# Side-chain swaps in a minibinder against a bacterial aldolase

The target was bacterial 2-dehydro-3-deoxy-phosphogluconate aldolase.

Target sequence: MSKTHLFEQVAAKKIIPVVKLDRVSDAKPLGEALCKGGLPVAEVTFRTEAAEESIRIMRKEFPEMMVGAGTVLNVEQARRALDAGATFLVAPGFCRSVVEFAIDNHLPVFPGTCTPSEAMAAMEYNLSVVKFFPALQYGGLGTIKALAAPFPSLKFMPTGGINASNVLEFLAFDKVIACGGSWMVKDSLINEGNFEEIARLTAEAVTLVSR

Starting binder sequence: SLLGKMEEVIERMEKVIERAKKNLSKGNAGISEEDMQEVIEDYFDVIEEADDDGEDKEEIKEMLKEMMKLFKELMELLQELNELKEKKKSKKSQ

Here is the predicted structure of the unmutated complex.
């Protein structure tokens, strides 16, 4: 998937579900619920051992789905994510070796960026989209606007504390291309096997941001 | 309690940071990926819990600032260790 095509689809969908999967067996029903809800997108965090195989399953079963790897800490994890079919990478901070690996392999990468120094680092690699996490604790939309002013080519994906009650506020700013969120894919819903509720919450979220 | 969890996570972050600094000073890129993943997971869990509870207490806000400072330091150290690891792999492949 080309970088431009991914950015267009992310911007069109406006929400990136951030998913923590404890069990590989949940990957297929979760992917199905997200696709059924109209949001064929997931950022699967590498914080669990199930992440790599879950990405592989989702990409195989739902080939139109954008499935990224979150919390990528080093090149070895980035390679495992790439080999599993990940369509993008997310890192919790700025790591040159991960960013360079992604660029060399034509894989979109979204490093964590909350300061001017981190934004400058992203600009050195000609990155146009970055993560802003934890969004509320770093000052939310006000800080995003302050960062956007000196770096007009950057766009942001705020994540952390974003839910149905505040997502539209973030999306109203044209430098916010999408928001990361977990309210439709909470751990409890996944672990209980309540994929019907996940699909319902997903459809509700899609309707909310389509207005 | 959330404050108790935060104190435990701060302590673990400090230990992982200290170990990373020691390894870096020896030119050693080795650090337990499991230790790093665990403390990062704990940090994210605490951030999520603080968001859910509305974090109005000043003590919680102060501890969150400390945790965010430590996390930034941890990410800088991770970058240095990863770069050292990549240099060693490049030398071996020559």
């Amino acid at each position: 998937m080309s970088k431009t095509h991914l950015f267009e689809q992310v911007a069109a969908k406006k929400i990136i579900p951030v998913v923590k999967l404890d069990r590989v067996s949940d990957a297929k029903p979760l992917g199905e619920a997200l696709c059924k809800g109209g949001l064929p997108v997931a950022e699967v965090t590498f914080r669990t051992e199930a992440a790599e195989e879950s990405i592989r399953i989702m990409r195989k079963e739902f080939p139109e789905m954008m499935v990224g790897a979150g919390t990528v800490l080093n090149v070895e994890q980035a390679r495992r994510a790439l080999d599993a079919g990940a369509t993008f990478l997310v890192a919790p901070g700025f790591c040159r070796s991960v960013v360079e690996f992604a660029i060399d392999n034509h894989l979109p990468v979204f490093p964590g960026t909350c300061t001017p120094s981190e934004a400058m680092a992203a600009m050195e690699y000609n990155l146009s989209v970055v993560k802003f996490f934890p969004a509320l604790q770093y000052g939310g939309l006000g800080t995003i606007k302050a960062l956007a002013a000196p770096f007009p080519s950057l766009k942001f994906m705020p994540t952390g504390g974003i839910n149905a009650s505040n997502v539209l506020e973030f999306l109203a700013f044209d430098k916010v291309i999408a928001c990361g969120g977990s309210w439709m894919v909470k751990d409890s819903l996944i672990n209980e096997g309540n994929f019907e509720e996940i699909a319902r919450l997903t459809a509700e979220a899609v309707t909310l941001v389509s207005r | 309690s959330l404050l108790g969890k935060m104190e435990e996570v701060i302590e673990r972050m400090e230990k992982v940071i200290e170990r990373a600094k020691k390894n870096l000073s020896k030119g050693n890129a080795g650090i337990s990926e499991e230790d790093m993943q665990e403390v990062i997971e704990d940090y994210f869990d605490v951030i999520e819990e603080a968001d859910d509870d509305g974090e109005d207490k000043e003590e919680i806000k102060e501890m969150l600032k400390e945790m965010m400072k430590l996390f930034k330091e941890l990410m800088e150290l991770l970058q240095e260790l990863n770069e050292l690891k990549e240099k060693k792999k490049s030398k071996k492949s020559q």

All structures and binding outcomes here were computed predictions, not measurements.

## 1. Y43F

Binder Tyr43, on helix 2, only grazed target Pro134. With Y43F, the predicted grip on the target tightened, and this design became the baseline.

Phe43 settled against that proline, while binder Phe71 gained contact with target Phe133 and Pro134, and binder Ile47 with target Gln137. Dropping the hydroxyl probably suited this nonpolar patch.

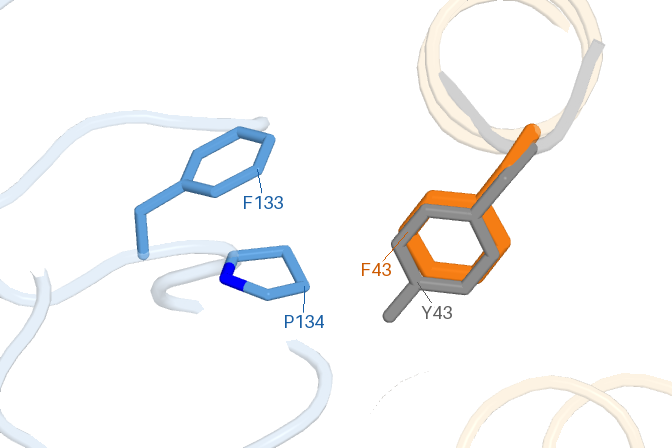
Y43F beside target Phe133 and Pro134, with the old side chain gray, the new one orange and target residues blue. In every panel, a dashed line is a polar contact in that particular model; the text counts only contacts that most of the models share.

## 2. D45Q+D51T+K72Y

Binder Asp45 formed salt bridges with target Lys20 and Arg47, Asp51 hydrogen-bonded to target Gln137 and the Gly161 backbone, and Lys72 lay against target Tyr138. Predicted affinity fell sharply, so the baseline stayed.

Gln45 held no stable contact, Thr51 lost the backbone bond, and Tyr72 added target Cys114 and a hydrogen bond to target Glu118. Lost charges or added bulk could have been responsible, but this design could not separate them.

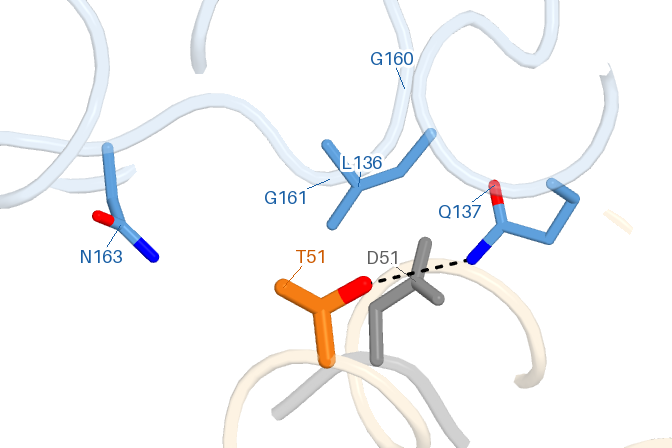
D51T among target Leu136, Gln137, Gly160, Gly161 and Asn163.

## 3. K72F

Binder Lys72, the helix 3 neighbor of target Tyr138, was swapped alone. Put simply, K72F made the modelled binder stick far less tightly, and it was dropped.

Phe72 touched target Cys114 and Tyr138, but binder Phe43 and Phe71 came off target Pro134, and binder Met68 off target Tyr138. A rigid ring here apparently disturbed the surrounding packing, which may also have hurt design 2.

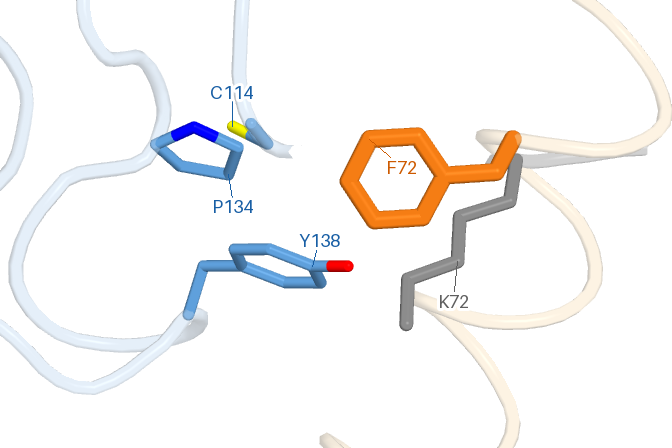
K72F with target Cys114, Pro134 and Tyr138.

## 4. D51N+M68F+E83D

Binder Asp51 bonded to target Gln137 and Gly161, Met68 rested on target Pro134, Gln137 and Tyr138, and Glu83 brushed target Arg96. The variant's computed grip loosened, and the baseline stood.

Asn51 lost the hydrogen bonds, and Asp83 remained marginal. Phe68 traded target Tyr138 for Phe133, while binder Phe43 left target Pro134. Crowding near that proline was a plausible cause, though no swap was isolated.

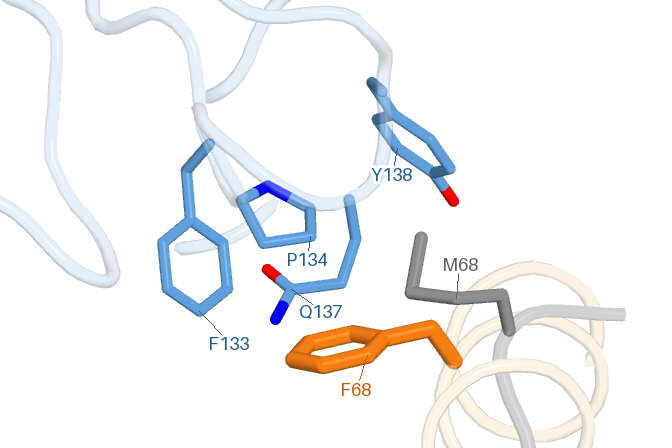
M68F beside target Phe133, Pro134, Gln137 and Tyr138.

## 5. D52L+K72L

Binder Asp52 made a salt bridge with target Lys186, and Lys72 leaned on target Tyr138. Expected affinity decreased relative to the baseline, so neither swap was kept.

Leu52 met target Leu136 instead, Leu72 hardly reached the target, and binder Asp51 lost its hydrogen bonds. The new hydrophobic contact seemingly could not repay these combined losses.

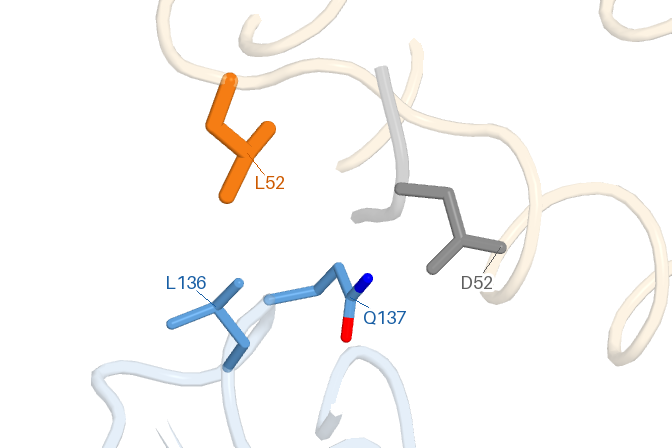
D52L near target Leu136 and Gln137, with the old binder laid onto the new pose.

## 6. K72R+Q79D+E83Y

Along binder helix 3, Lys72 touched target Tyr138, Gln79 touched target Cys95, and Glu83 skimmed target Arg96. In short, the binder was predicted to stick more tightly, and all three swaps entered the baseline.

Arg72 preserved the tyrosine contact. Asp79 engaged target Arg96 through a salt bridge and a backbone hydrogen bond, and Tyr83 lay against the same arginine. Binder Glu48 also paired with target Arg47. Surrounding Arg96 likely helped, but the credit belonged to the set.

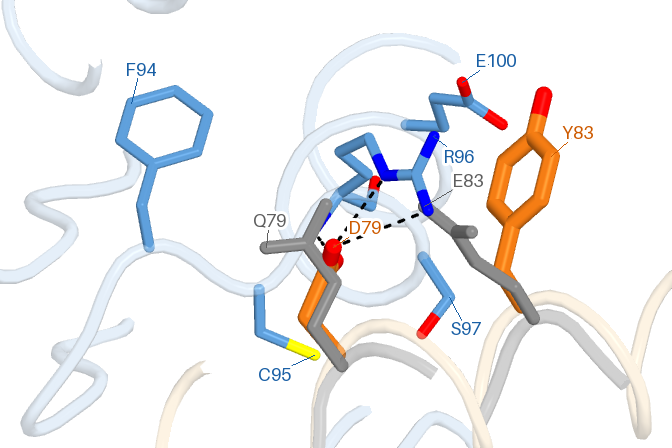
Q79D+E83Y facing target Phe94, Cys95, Arg96, Ser97 and Glu100.

## 7. D45E+E58P+L81I

Binder Asp45 bridged target Lys20 and Arg47, whereas binder Glu58 and Leu81 had no lasting target contact. The modelled grip neither tightened nor loosened, leaving the baseline unchanged.

Glu45 kept only the lysine bridge, and Pro58 and Ile81 stayed out of the interface. Retaining the negative charge may have been enough.

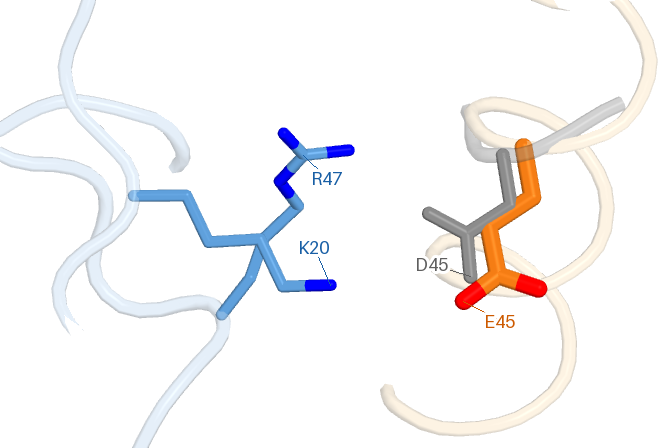
D45E with target Lys20 and Arg47.

## 8. E55G+R72M+E86S

Binder Glu55, in a loop, hydrogen-bonded to target Gln137, while Arg72 sat against target Tyr138 and Glu86 against target Val75. Computed affinity decreased, and the swaps were discarded.

Met72 still reached the tyrosine, but Gly55 lost the hydrogen bond and Ser86 merely grazed target Ser97. The two shortened side chains or the missing charge at 72 could have explained the decline.

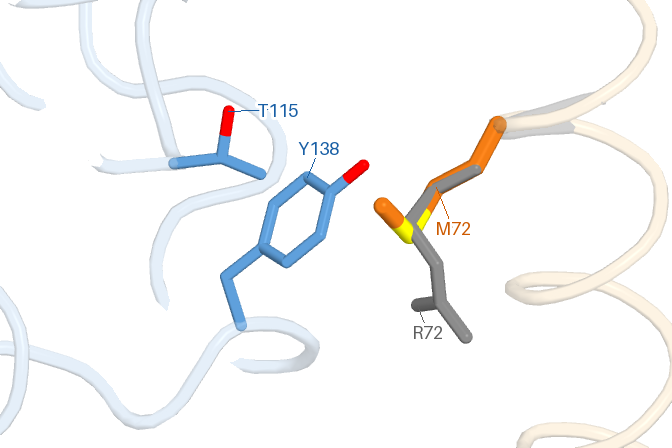
R72M near target Thr115 and Tyr138.

## 9. N82H

Binder Asn82 hydrogen-bonded to the backbone of target Leu73 and nestled against target Asn74 and Cys95. Simply put, N82H was predicted to make the binder stick less tightly, so asparagine stayed.

His82 kept the backbone bond but lost the cysteine contact. On helix 2, binder Glu33 and Gln37 lost hydrogen bonds to the target, suggesting that the larger ring unsettled this end of the interface.

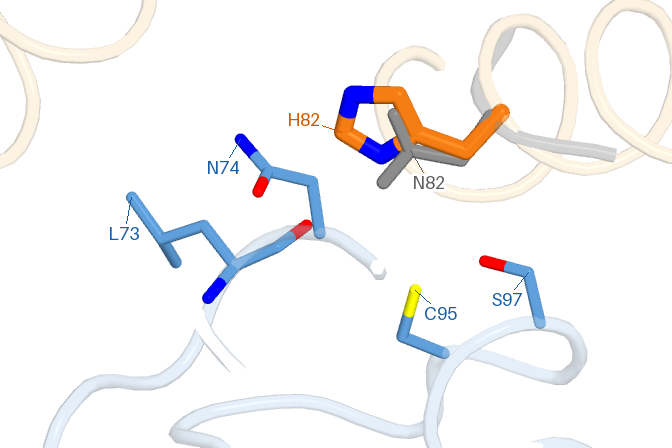
N82H among target Leu73, Asn74, Cys95 and Ser97.

## 10. D51S

Binder Asp51 hydrogen-bonded to target Gln137 and the Gly161 backbone. The D51S variant's predicted grip was neither tighter nor looser, and the baseline remained.

Ser51 retained only the glutamine bond, so the charge and the backbone bond both appeared dispensable.

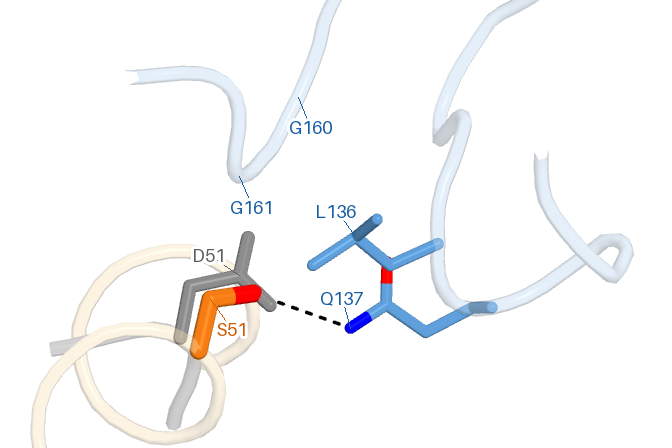
D51S beside target Leu136, Gln137, Gly160 and Gly161.

## 11. D45E

Binder Asp45, the partner of target Lys20 and Arg47, was lengthened on its own. Modelled affinity was roughly maintained, and the swap was not adopted.

Glu45 only brushed the arginine, with neither salt bridge intact. Exact pairing here probably mattered little, although longer-range attraction may have persisted.

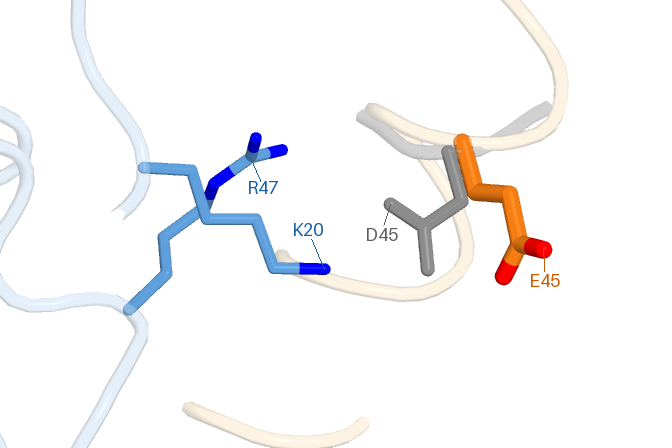
D45E facing target Lys20 and Arg47.

## 12. D51S+Y83V

Binder Asp51 bonded to target Gln137 and Gly161, and Tyr83 rested on target Arg96. Put simply, the binder was expected to stick much as before, and the baseline held.

Ser51 touched the glycine without hydrogen bonding, and Val83 scarcely reached target Arg96 and Ser97. Binder Glu48 lost its salt bridge, while new contacts included binder Met36 on target Leu73. Either these gains compensated, or neither replaced side chain was essential.

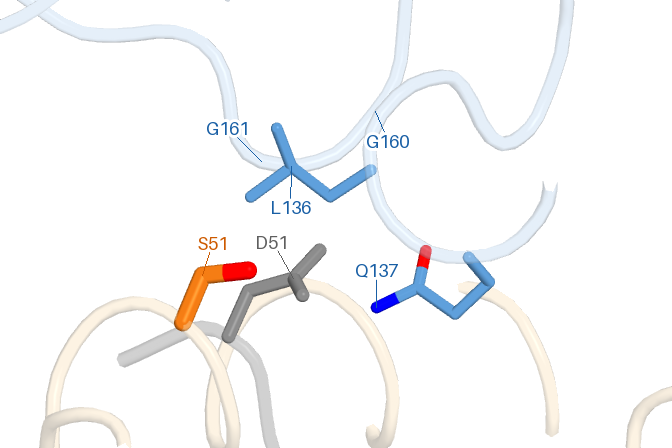
D51S with target Leu136, Gln137, Gly160 and Gly161.

## 13. Q37M+F44I

Binder Gln37 hydrogen-bonded to target Gln77 and the Phe46 backbone, while Phe44 pressed on target Arg47, Thr71 and Phe133. The predicted grip tightened, and both swaps joined the baseline.

Met37 lay across target Leu73, Asn74 and Gln77, and Ile44 exchanged target Thr71 for Pro92. Binder Ile47 also reached target Pro134. Better nonpolar fit probably outweighed the lost hydrogen bonds, including one from binder Glu33, though neither swap was tested alone.

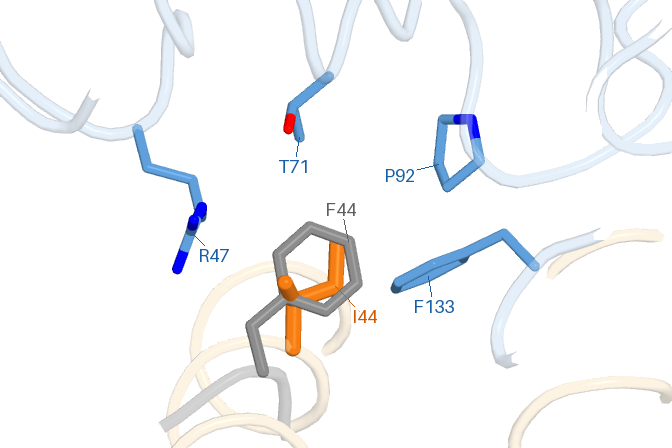
F44I among target Arg47, Thr71, Pro92 and Phe133.

## 14. E41I+D45E+I47V

Binder Glu41 leaned on target Arg47, Asp45 paired with target Lys20 and Arg47, and binder Ile47 touched target Pro134 and Gln137. Computed affinity stayed near that of the baseline, which was retained.

Ile41 and Glu45 kept the same partners, Val47 held only the proline, and binder Glu80 gained a salt bridge to target Arg96. The largely preserved contacts likely explained the tie.

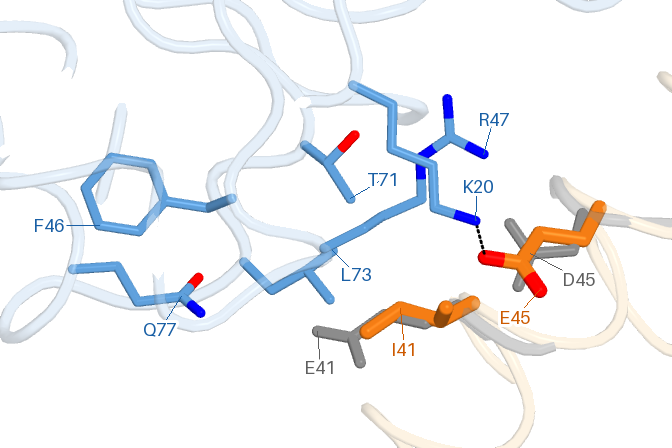
E41I+D45E near target Lys20, Phe46, Arg47 and Leu73.

## 15. N23E+S90K

Neither binder Asn23, on helix 1, nor Ser90, on helix 3, consistently touched the target. In short, the modelled binder stuck about as before, and the swaps were left out.

Glu23 found no partner and Lys90 only skimmed target Glu100, presumably too lightly for the opposite charges to matter.

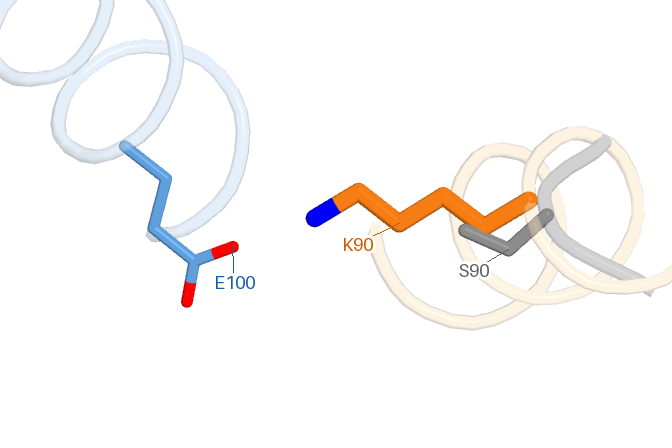
S90K near target Glu100.

## The resulting design and what this target wants

The best design carried Q37M+Y43F+F44I+K72R+Q79D+E83Y. It was predicted to bind far better than the start, with a confidently modelled interface.

Final binder sequence: SLLGKMEEVIERMEKVIERAKKNLSKGNAGISEEDMMEVIEDFIDVIEEADDDGEDKEEIKEMLKEMMKLFRELMELLDELNYLKEKKKSKKSQ

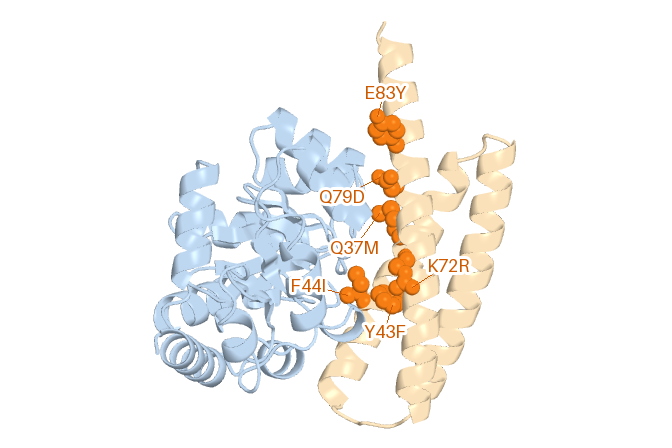
The final complex, with the target pale blue, the binder pale orange and side chains that differ from the start as orange spheres.

The predictions favored a nonpolar center, with binder Phe43, Ile44, Ile47, Met68, Phe71 and Met75 covering target Pro92, Phe133 and Pro134. Phenylalanine beat tyrosine at 43. A second patch placed binder Met37, Ile40 and Leu78 on target Leu73, whose backbone bonded to binder position 82, where asparagine beat histidine.

Around these patches, the models favored lysine or arginine at binder 72 against target Tyr138. Aspartate at 79 facing target Arg96 belonged to a favored set, as did tyrosine at 83, which seemed replaceable. Binder acids at 45, 48 and 52 complemented target Lys20, Arg47 and Lys186, while position 45 tolerated glutamate and 51 tolerated serine.

The predictions argued most strongly against an aromatic ring at binder 72. Grouped swaps also cast doubt on a ring at 68 and on removing the acids at 45, 52, 55 or 86. Overall, they favored side chains that preserved the packing around target Pro134.